The target is the divalent-cation tolerance protein CutA from Pseudomonadota.

Target sequence: MAVLIVFSTFPDTASARKAAGRLVEEGAAACASILPGVSSIYRWQGKIEESSEVLLMIKTTQDAYTRLESSLMGCHPYELPEILAVRTEAGLPGYLEWVAEATAHNNK

Starting minibinder sequence: GNAVPPEERTYEQDRAIHRSRNDQLFDIYRELAAVPESDVERRRELRRRAERVAVDHDEAAANVRRMALERALANGGPRPQQ

Predicted complex (target, then binder):
């Protein structure tokens, strides 16, 4: 089972914490780390803008990803949120196994 | 009676359905995570219920995703804040 790291950005810690709690509670994620202090720089309508954001770094599995994405879409404060997944190339076997066990309850 | 224009009501209705069904799926999966593996019949019942809710959820989610993209393209990209 492939372990994924999923990144999603939020406008504040409260919304990030709420999403992280829900993902773990429903077994869509094994763990979600909340990283405050992120600055996002982007072009919007011809101007370079900067926003303060909070990053969720989420550990899950390929089988749980579809539910995880749906859960995030349903509670994310942004209309079109950043949700990007990266497959892990390697990891400590016991940790990888734990991620798989923690997300296996939904059996998707 | 009619507080919402038809266009806004259609998008807003799909968003409301998506959010409502997502909350129902959250409750089901949270319960499923708490049910012992040995309780096969309860787990099967919960999975069947989740599958039924997912039909409406996935339809609404697809509509919301399409309209969110259309709105972002009309504005020259997604807005990080709503």
């Amino acid at each position: 089972m492939a372990v994924l790291i999923v990144f999603s950005t939020f406008p504040d810690t409260a919304s990030a914490r709420k999403a992280a709690g829900r993902l773990v509670e429903e077994g869509a994620a094994a763990c979600a780390s909340i990283l405050p202090g992120v600055s996002s720089i982007y072009r919007w309508q011809g101007k370079i803008e900067e926003s303060s954001e909070v990053l969720l770094m989420i550990k899950t599995t390929q089988d749980a990803y579809t539910r995880l994405e749906s859960s995030l879409m349903g509670c994310h404060p942004y209309e079109l949120p950043e949700i990007l997944a990266v497959r892990t190339e390697a990891g400590l076997p016991g940790y990888l196994e734990w991620v798989a066990e923690a997300t296996a309850h939904n059996n998707k | 009676g009619n507080a919402v224009p038809p266009e806004e009501r259609t998008y807003e209705q799909d968003r409301a359905i998506h959010r409502s069904r997502n909350d129902q799926l959250f409750d089901i999966y949270r319960e499923l995570a708490a049910v012992p593996e040995s309780d096969v019949e309860r787990r099967r019942e919960l999975r069947r219920r989740a599958e039924r809710v997912a039909v409406d959820h996935d339809e609404a989610a697809a509509n919301v995703r399409r309209m969110a993209l259309e709105r972002a393209l009309a504005n020259g990209g997604p807005r990080p804040q709503q």

All complexes described here are computed models, and the binding outcomes are predicted from them rather than measured.

## Variant 1: Phe26Gln

The Phe26Gln variant is predicted to be a far worse binder than its parent, the starting design. Phe26, in the binder's first helix, rests against Arg22, Glu25 and Glu26 of a target helix. With glutamine, the binder cannot be placed reliably on the target, so its new contacts are unknown. The flexible amide probably cannot supply the ring's broad packing surface. Phe26 stays.

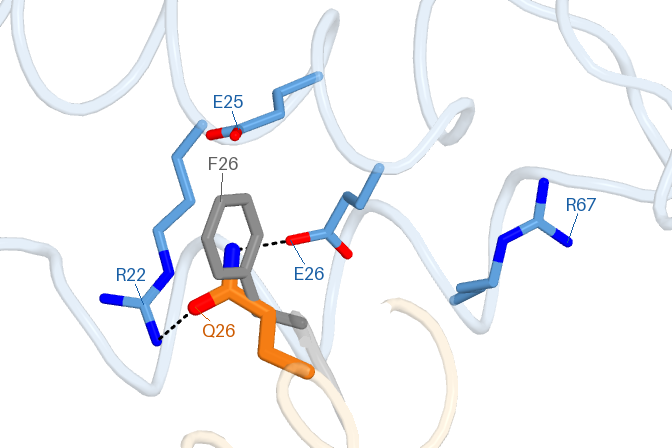
Phe26Gln, with the old side chain in gray, the new one in orange, and target Arg22, Glu25, Glu26 and Arg67 in blue. Throughout, dashed lines are the polar contacts of just the one model drawn; the discussion ignores those that don't recur across predictions.

## Variant 2: Phe26His + Glu37Asp

With Phe26His + Glu37Asp, predicted binding goes up. His26 still lies against target Arg22 and forms hydrogen bonds to target Glu25 and Glu26, where phenylalanine offers only packing. In the binder's loop, Glu37 has no lasting partner, whereas Asp37 forms a salt bridge with target Lys108. Binder Asn75 also gains a hydrogen bond to target Gln45.

A polar ring plausibly suits the charged patch around position 26, but either replacement could account for the gain. Both are carried into the new parent.

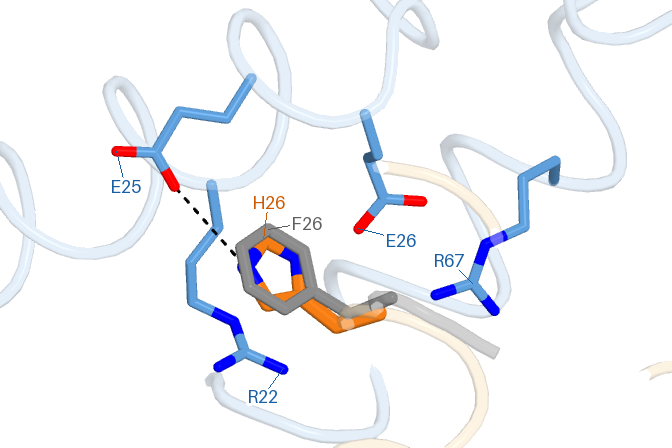
Phe26His beside target Arg22, Glu25, Glu26 and Arg67.

## Variant 3: Arg19Thr

Introduced into the parent, Arg19Thr produces essentially no change in predicted binding. At this position in the first helix, arginine and threonine alike only graze target Gly74. The long, charged side chain therefore seems to contribute little in this parent, which remains unchanged.

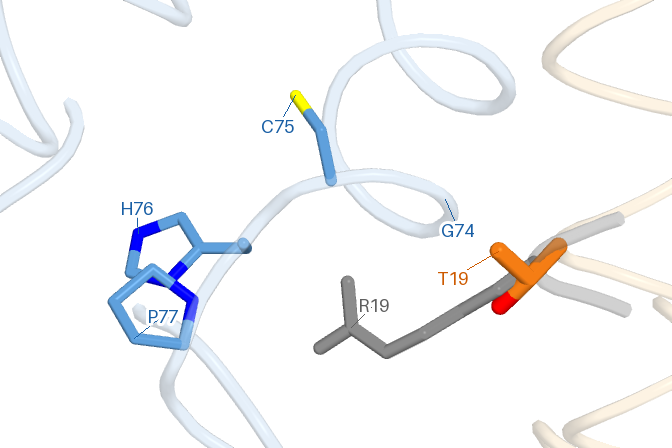
Arg19Thr near target Gly74, Cys75, His76 and Pro77.

## Variant 4: Ala61Glu

The predicted effect of Ala61Glu on binding is favorable. Ala61, in the binder's second helix, makes no consistent contact, but the longer glutamate reaches target Ser70, packing against it and forming a hydrogen bond. Hydrogen bonds from binder His57 to target Ser70 and from the backbone of binder Pro80 to target Tyr78 are lost.

A carboxylate is a good acceptor for a serine hydroxyl, and this pairing apparently outweighs the losses. The variant becomes the parent.

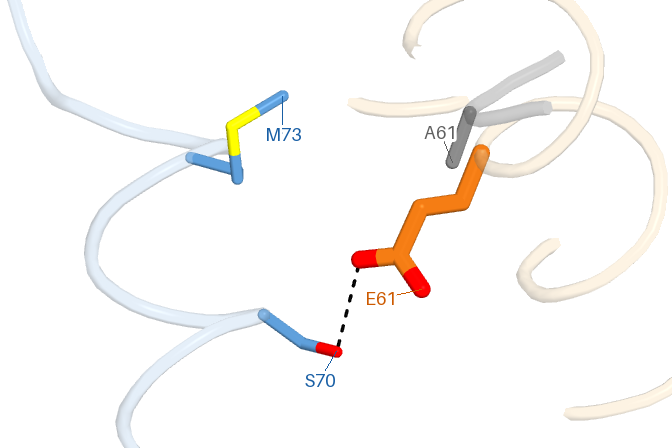
Ala61Glu with target Ser70 and Met73.

## Variant 5: Leu25Met

The Leu25Met variant is expected to be about as good a binder as the parent. Leu25, in the first helix, makes only glancing contact with target Arg67, as does methionine. Exchanging these similarly sized hydrophobic side chains seems to offer the arginine nothing new, and Leu25 is retained.

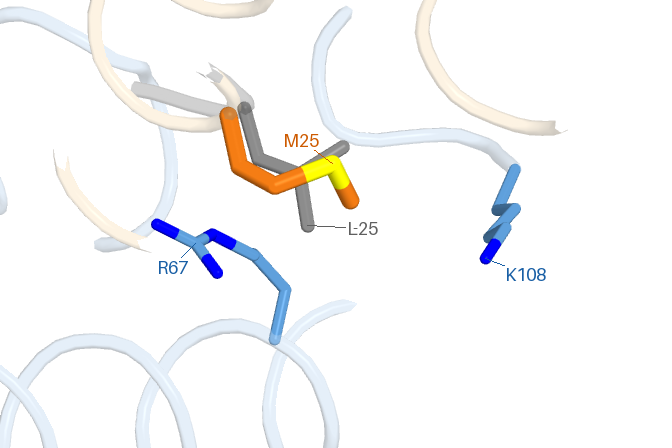
Leu25Met near target Arg67 and Lys108.

## Variant 6: Arg65Phe

With Arg65Phe, predicted binding goes down sharply. Arg65, in the second helix, forms a salt bridge with target Glu69 and lies against target Met73. The variant yields no trustworthy model of the complex, so any explanation rests on the parent. Arginine combines a positive tip with a flexible hydrocarbon stem, and a rigid, neutral ring probably cannot serve both target neighbors. Arg65 stays.

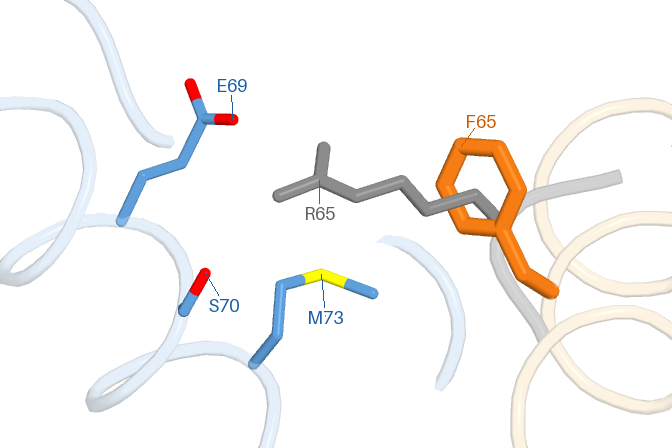
Arg65Phe, with the variant laid onto the parent's pose, beside target Glu69, Ser70 and Met73.

## Variant 7: Tyr29Asn

Introduced into the parent, Tyr29Asn produces a large loss in predicted binding. Tyr29 extends from the first helix to pack against target Glu26, Arg67 and Asn106, whereas asparagine holds no stable contact. Binder Arg30, Arg43 and Arg47 also lose contacts with target Glu25, His105 and Lys108, respectively.

Binder Arg15 gains hydrogen bonds to the target backbone from His76 to Tyr78, suggesting that the binder shifts once the ring is gone. The replacement is dropped.

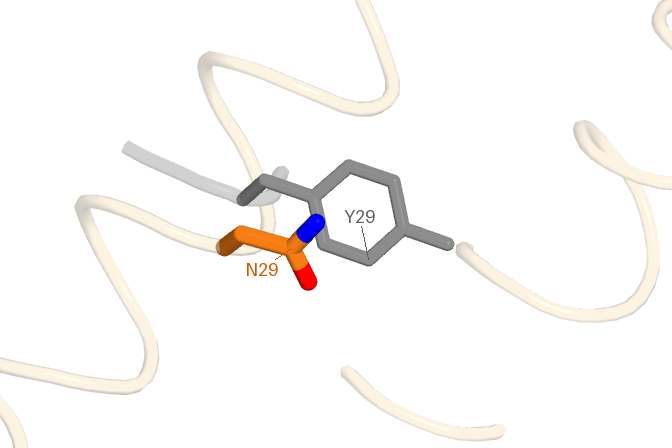
Tyr29Asn, with the parent laid onto the variant's pose and no target residue near enough to draw.

## Variant 8: Tyr29Gln

The computed effect of Tyr29Gln on binding is strongly detrimental. Glutamine, longer than asparagine, touches target Glu26 and forms a hydrogen bond to its backbone, but lacks tyrosine's contacts with target Arg67 and Asn106. Binder Arg43 again loses its hydrogen bond to the backbone of target His105, while binder Arg15 and Arg19 gain bonds to the target backbone at Pro77 and His76.

Added hydrogen bonds apparently do not make up for the missing aromatic surface. Tyr29 stays.

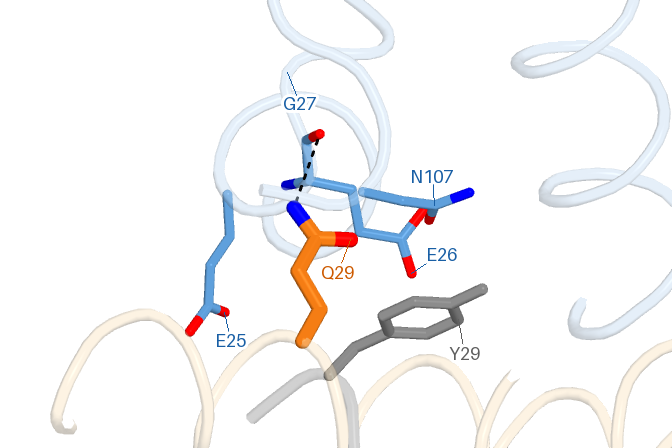
Tyr29Gln, with the parent laid onto the variant's pose, near target Glu25, Glu26, Gly27 and Asn107.

## Variant 9: Arg30Ala

The Arg30Ala variant is predicted to bind about as well as the parent. Arg30, in the first helix, forms a salt bridge with target Glu25, while alanine merely brushes target Glu25 and Glu26. Packing between binder Arg47 and target Lys108 also disappears.

The salt bridge thus appears dispensable, perhaps because water satisfies the separated charges nearly as well. With no gain, the parent keeps Arg30.

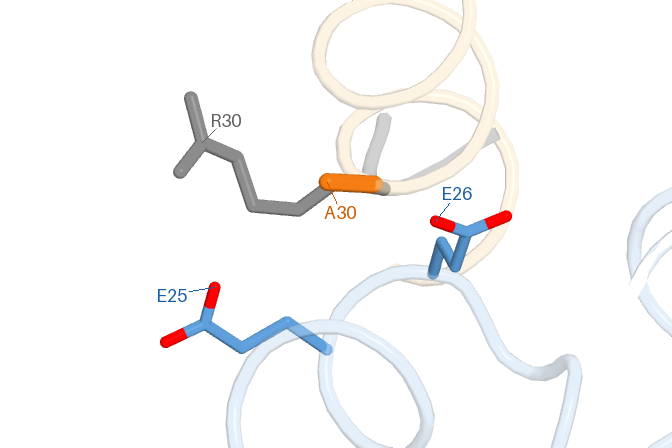
Arg30Ala opposite target Glu25 and Glu26.

## Variant 10: Tyr29Phe + Arg30Val

With Tyr29Phe + Arg30Val, predicted binding holds roughly steady. Phe29 preserves the packing against target Glu26 and Arg67, though not Asn106. Val30 gives up the salt bridge but rests against target Glu25 and Glu26, and binder Arg19 gains a hydrogen bond to the backbone of target Gly74.

Set beside the amide variants, this suggests that the ring at position 29 matters more than its hydroxyl, although the paired replacements could offset each other. Neither is carried forward.

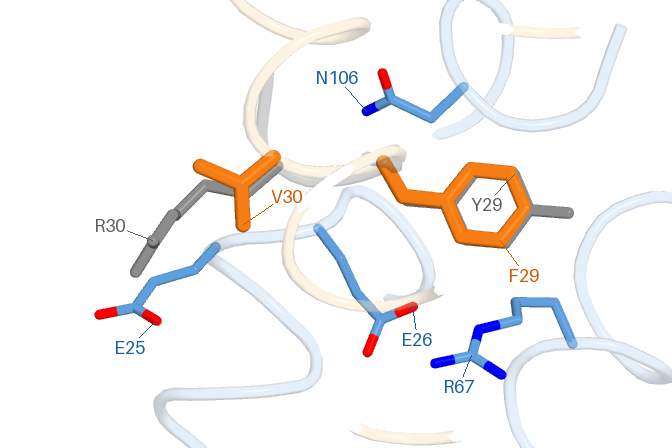
Tyr29Phe + Arg30Val with target Glu25, Glu26, Arg67 and Asn106.

## Variant 11: Gln81His

Introduced into the parent, Gln81His produces no appreciable change in modeled binding. Gln81, in the binder's C-terminal tail, scarcely reaches target Tyr78, whereas histidine packs against it and adds a hydrogen bond. These contacts do not explain the neutral result, though ordering a flexible tail may cost as much as they return. Gln81 remains.

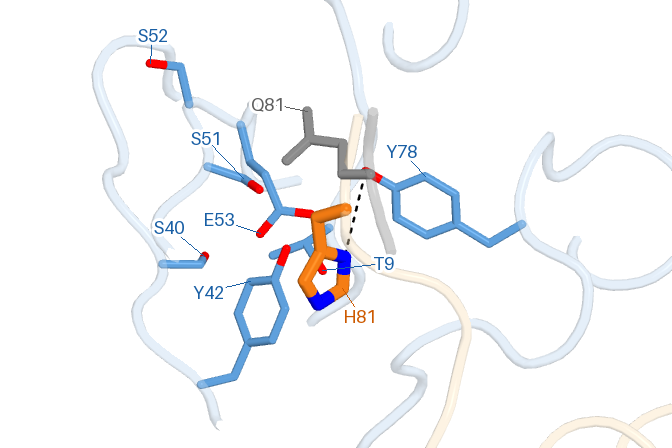
Gln81His among target residues including Tyr42, Glu53 and Tyr78.

## Variant 12: His18Phe

The effect of His18Phe on predicted binding is favorable. His18, in the first helix, lies against target Met73, and phenylalanine extends that contact to Gly74. Nearby, binder Arg19 gains hydrogen bonds to the target backbone at Gly74 and His76, and binder Asn22 gains one to target Arg22.

Methionine and glycine present a largely nonpolar surface, which probably suits a hydrophobic ring better than a polar one and may let neighboring binder residues settle closer. This variant becomes the parent.

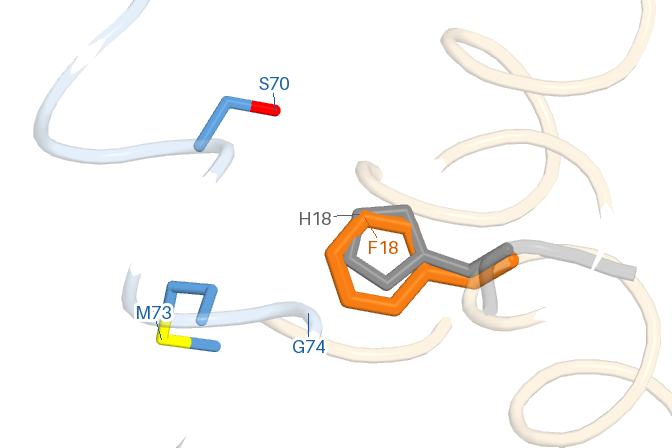
His18Phe beside target Ser70, Met73 and Gly74.

## Variant 13: His26Lys

The His26Lys variant is predicted to be a much poorer binder than the parent. Lysine trades histidine's packing and hydrogen bonds for a salt bridge with target Glu25, but brings its positive charge close to target Arg22. Binder Asn22 loses its hydrogen bonds to target Arg22 and Ser70. Farther away, binder Ala68 and Arg79 gain contacts with target Leu80 and Glu49.

Repulsion may contribute, but neutral glutamine also fares badly here, so loss of the ring is a likely common cause. His26 stays.

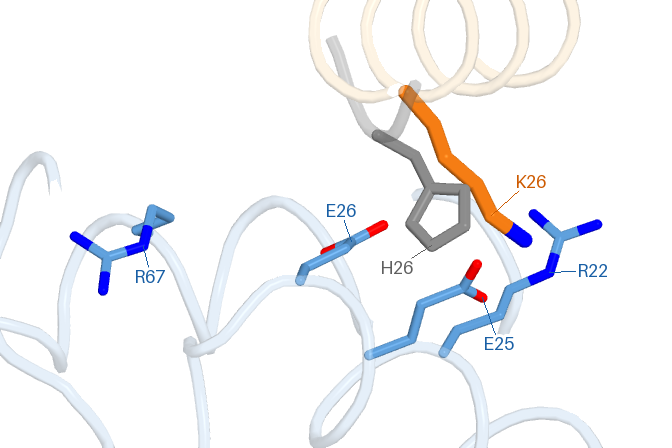
His26Lys with target Arg22, Glu25, Glu26 and Arg67.

## Variant 14: Arg30Asn + Pro78Ile

With Arg30Asn + Pro78Ile, predicted binding goes down. Asn30 touches target Glu25 without a salt bridge. In the tail, Ile78 lies against target Glu79 instead of proline's partner, Leu80. Polar contacts also rearrange: binder Asn22 and His57 lose hydrogen bonds to target Ser70, for example, while binder Arg79 pairs with target Glu49.

Because position 30 tolerates alanine, suspicion falls on losing proline's restraint of the tail. Asparagine is a poor helix former, however, so either replacement may be responsible. Both are dropped.

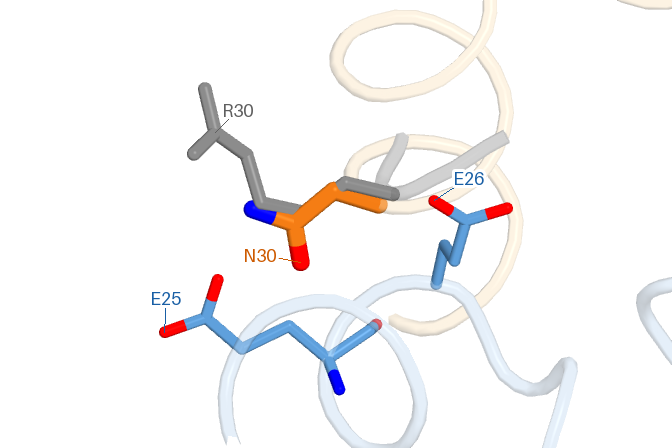
Arg30Asn opposite target Glu25 and Glu26.

## Variant 15: Glu61His

Introduced into the parent, Glu61His produces a loss in computed binding. Histidine touches target Ser70 but lacks glutamate's hydrogen bond. One helical turn away, binder Arg65 loses both its salt bridge with target Glu69 and its packing against target Met73.

Glutamate outperforms both alanine and histidine, plausibly because it alone bonds to the serine, and histidine may additionally disturb Arg65. Glu61 is retained.

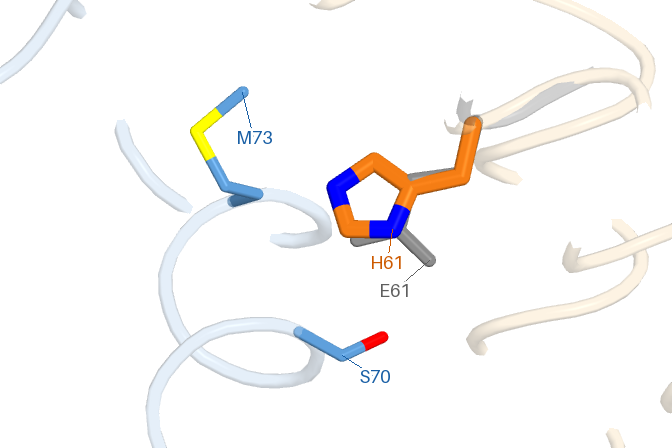
Glu61His beside target Ser70 and Met73.

## Variant 16: Ala33Gln

The predicted effect of Ala33Gln on binding is about neutral. Ala33, late in the first helix, only skims the target. Glutamine packs against target Glu26, Gly27 and His105 and forms a hydrogen bond to target Asn106. Binder Leu32, Val35 and Arg43 gain hydrogen bonds to target His105, while binder Arg30 loses its salt bridge.

Since that bridge appears dispensable, the contacts do not explain the lack of improvement. The parent keeps Ala33.

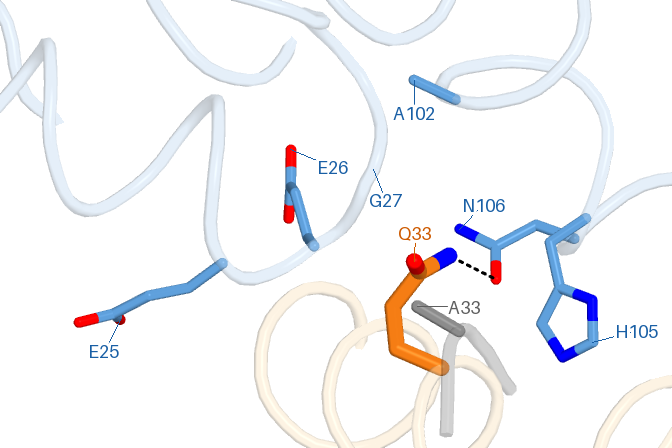
Ala33Gln among target residues including Glu26, Gly27, His105 and Asn106.

## The resulting design

The best design carries His18Phe + Phe26His + Glu37Asp + Ala61Glu. It is predicted to bind far better than the starting design, and its interface is modeled with confidence.

Final minibinder sequence: GNAVPPEERTYEQDRAIFRSRNDQLHDIYRELAAVPDSDVERRRELRRRAERVAVDHDEAEANVRRMALERALANGGPRPQQ

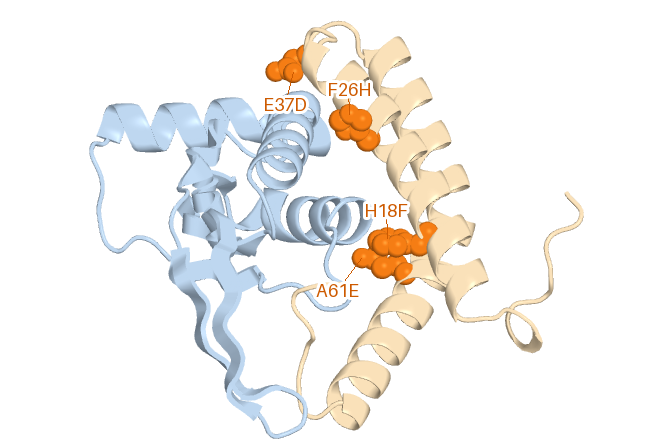
The whole final complex, with the target in pale blue, the binder in pale orange, and side chains that differ from the start as orange spheres.

Against CutA, the predictions favor rings along the binder's first helix, each matched to its surroundings. Position 18 prefers a hydrophobic ring over target Met73 and Gly74. Position 26 calls for a ring against target Arg22, Glu25 and Glu26; histidine adds hydrogen bonds there, although its advantage is seen only together with binder Asp37, which pairs with target Lys108. Position 29 calls for an aromatic side chain against target Glu26 and Arg67. On the second helix, the predictions favor glutamate at 61 for target Ser70 and arginine at 65 for target Glu69 and Met73.

The models argue against glutamine or lysine at 26, amides at 29, histidine at 61, phenylalanine at 65, and the combination Arg30Asn + Pro78Ile. Binder positions 19, 25, 30, 33 and 81 tolerate the single replacements tried but gain nothing in predicted binding, even where contacts are added. Preserving the rings and the charged side chains at 61 and 65 comes first.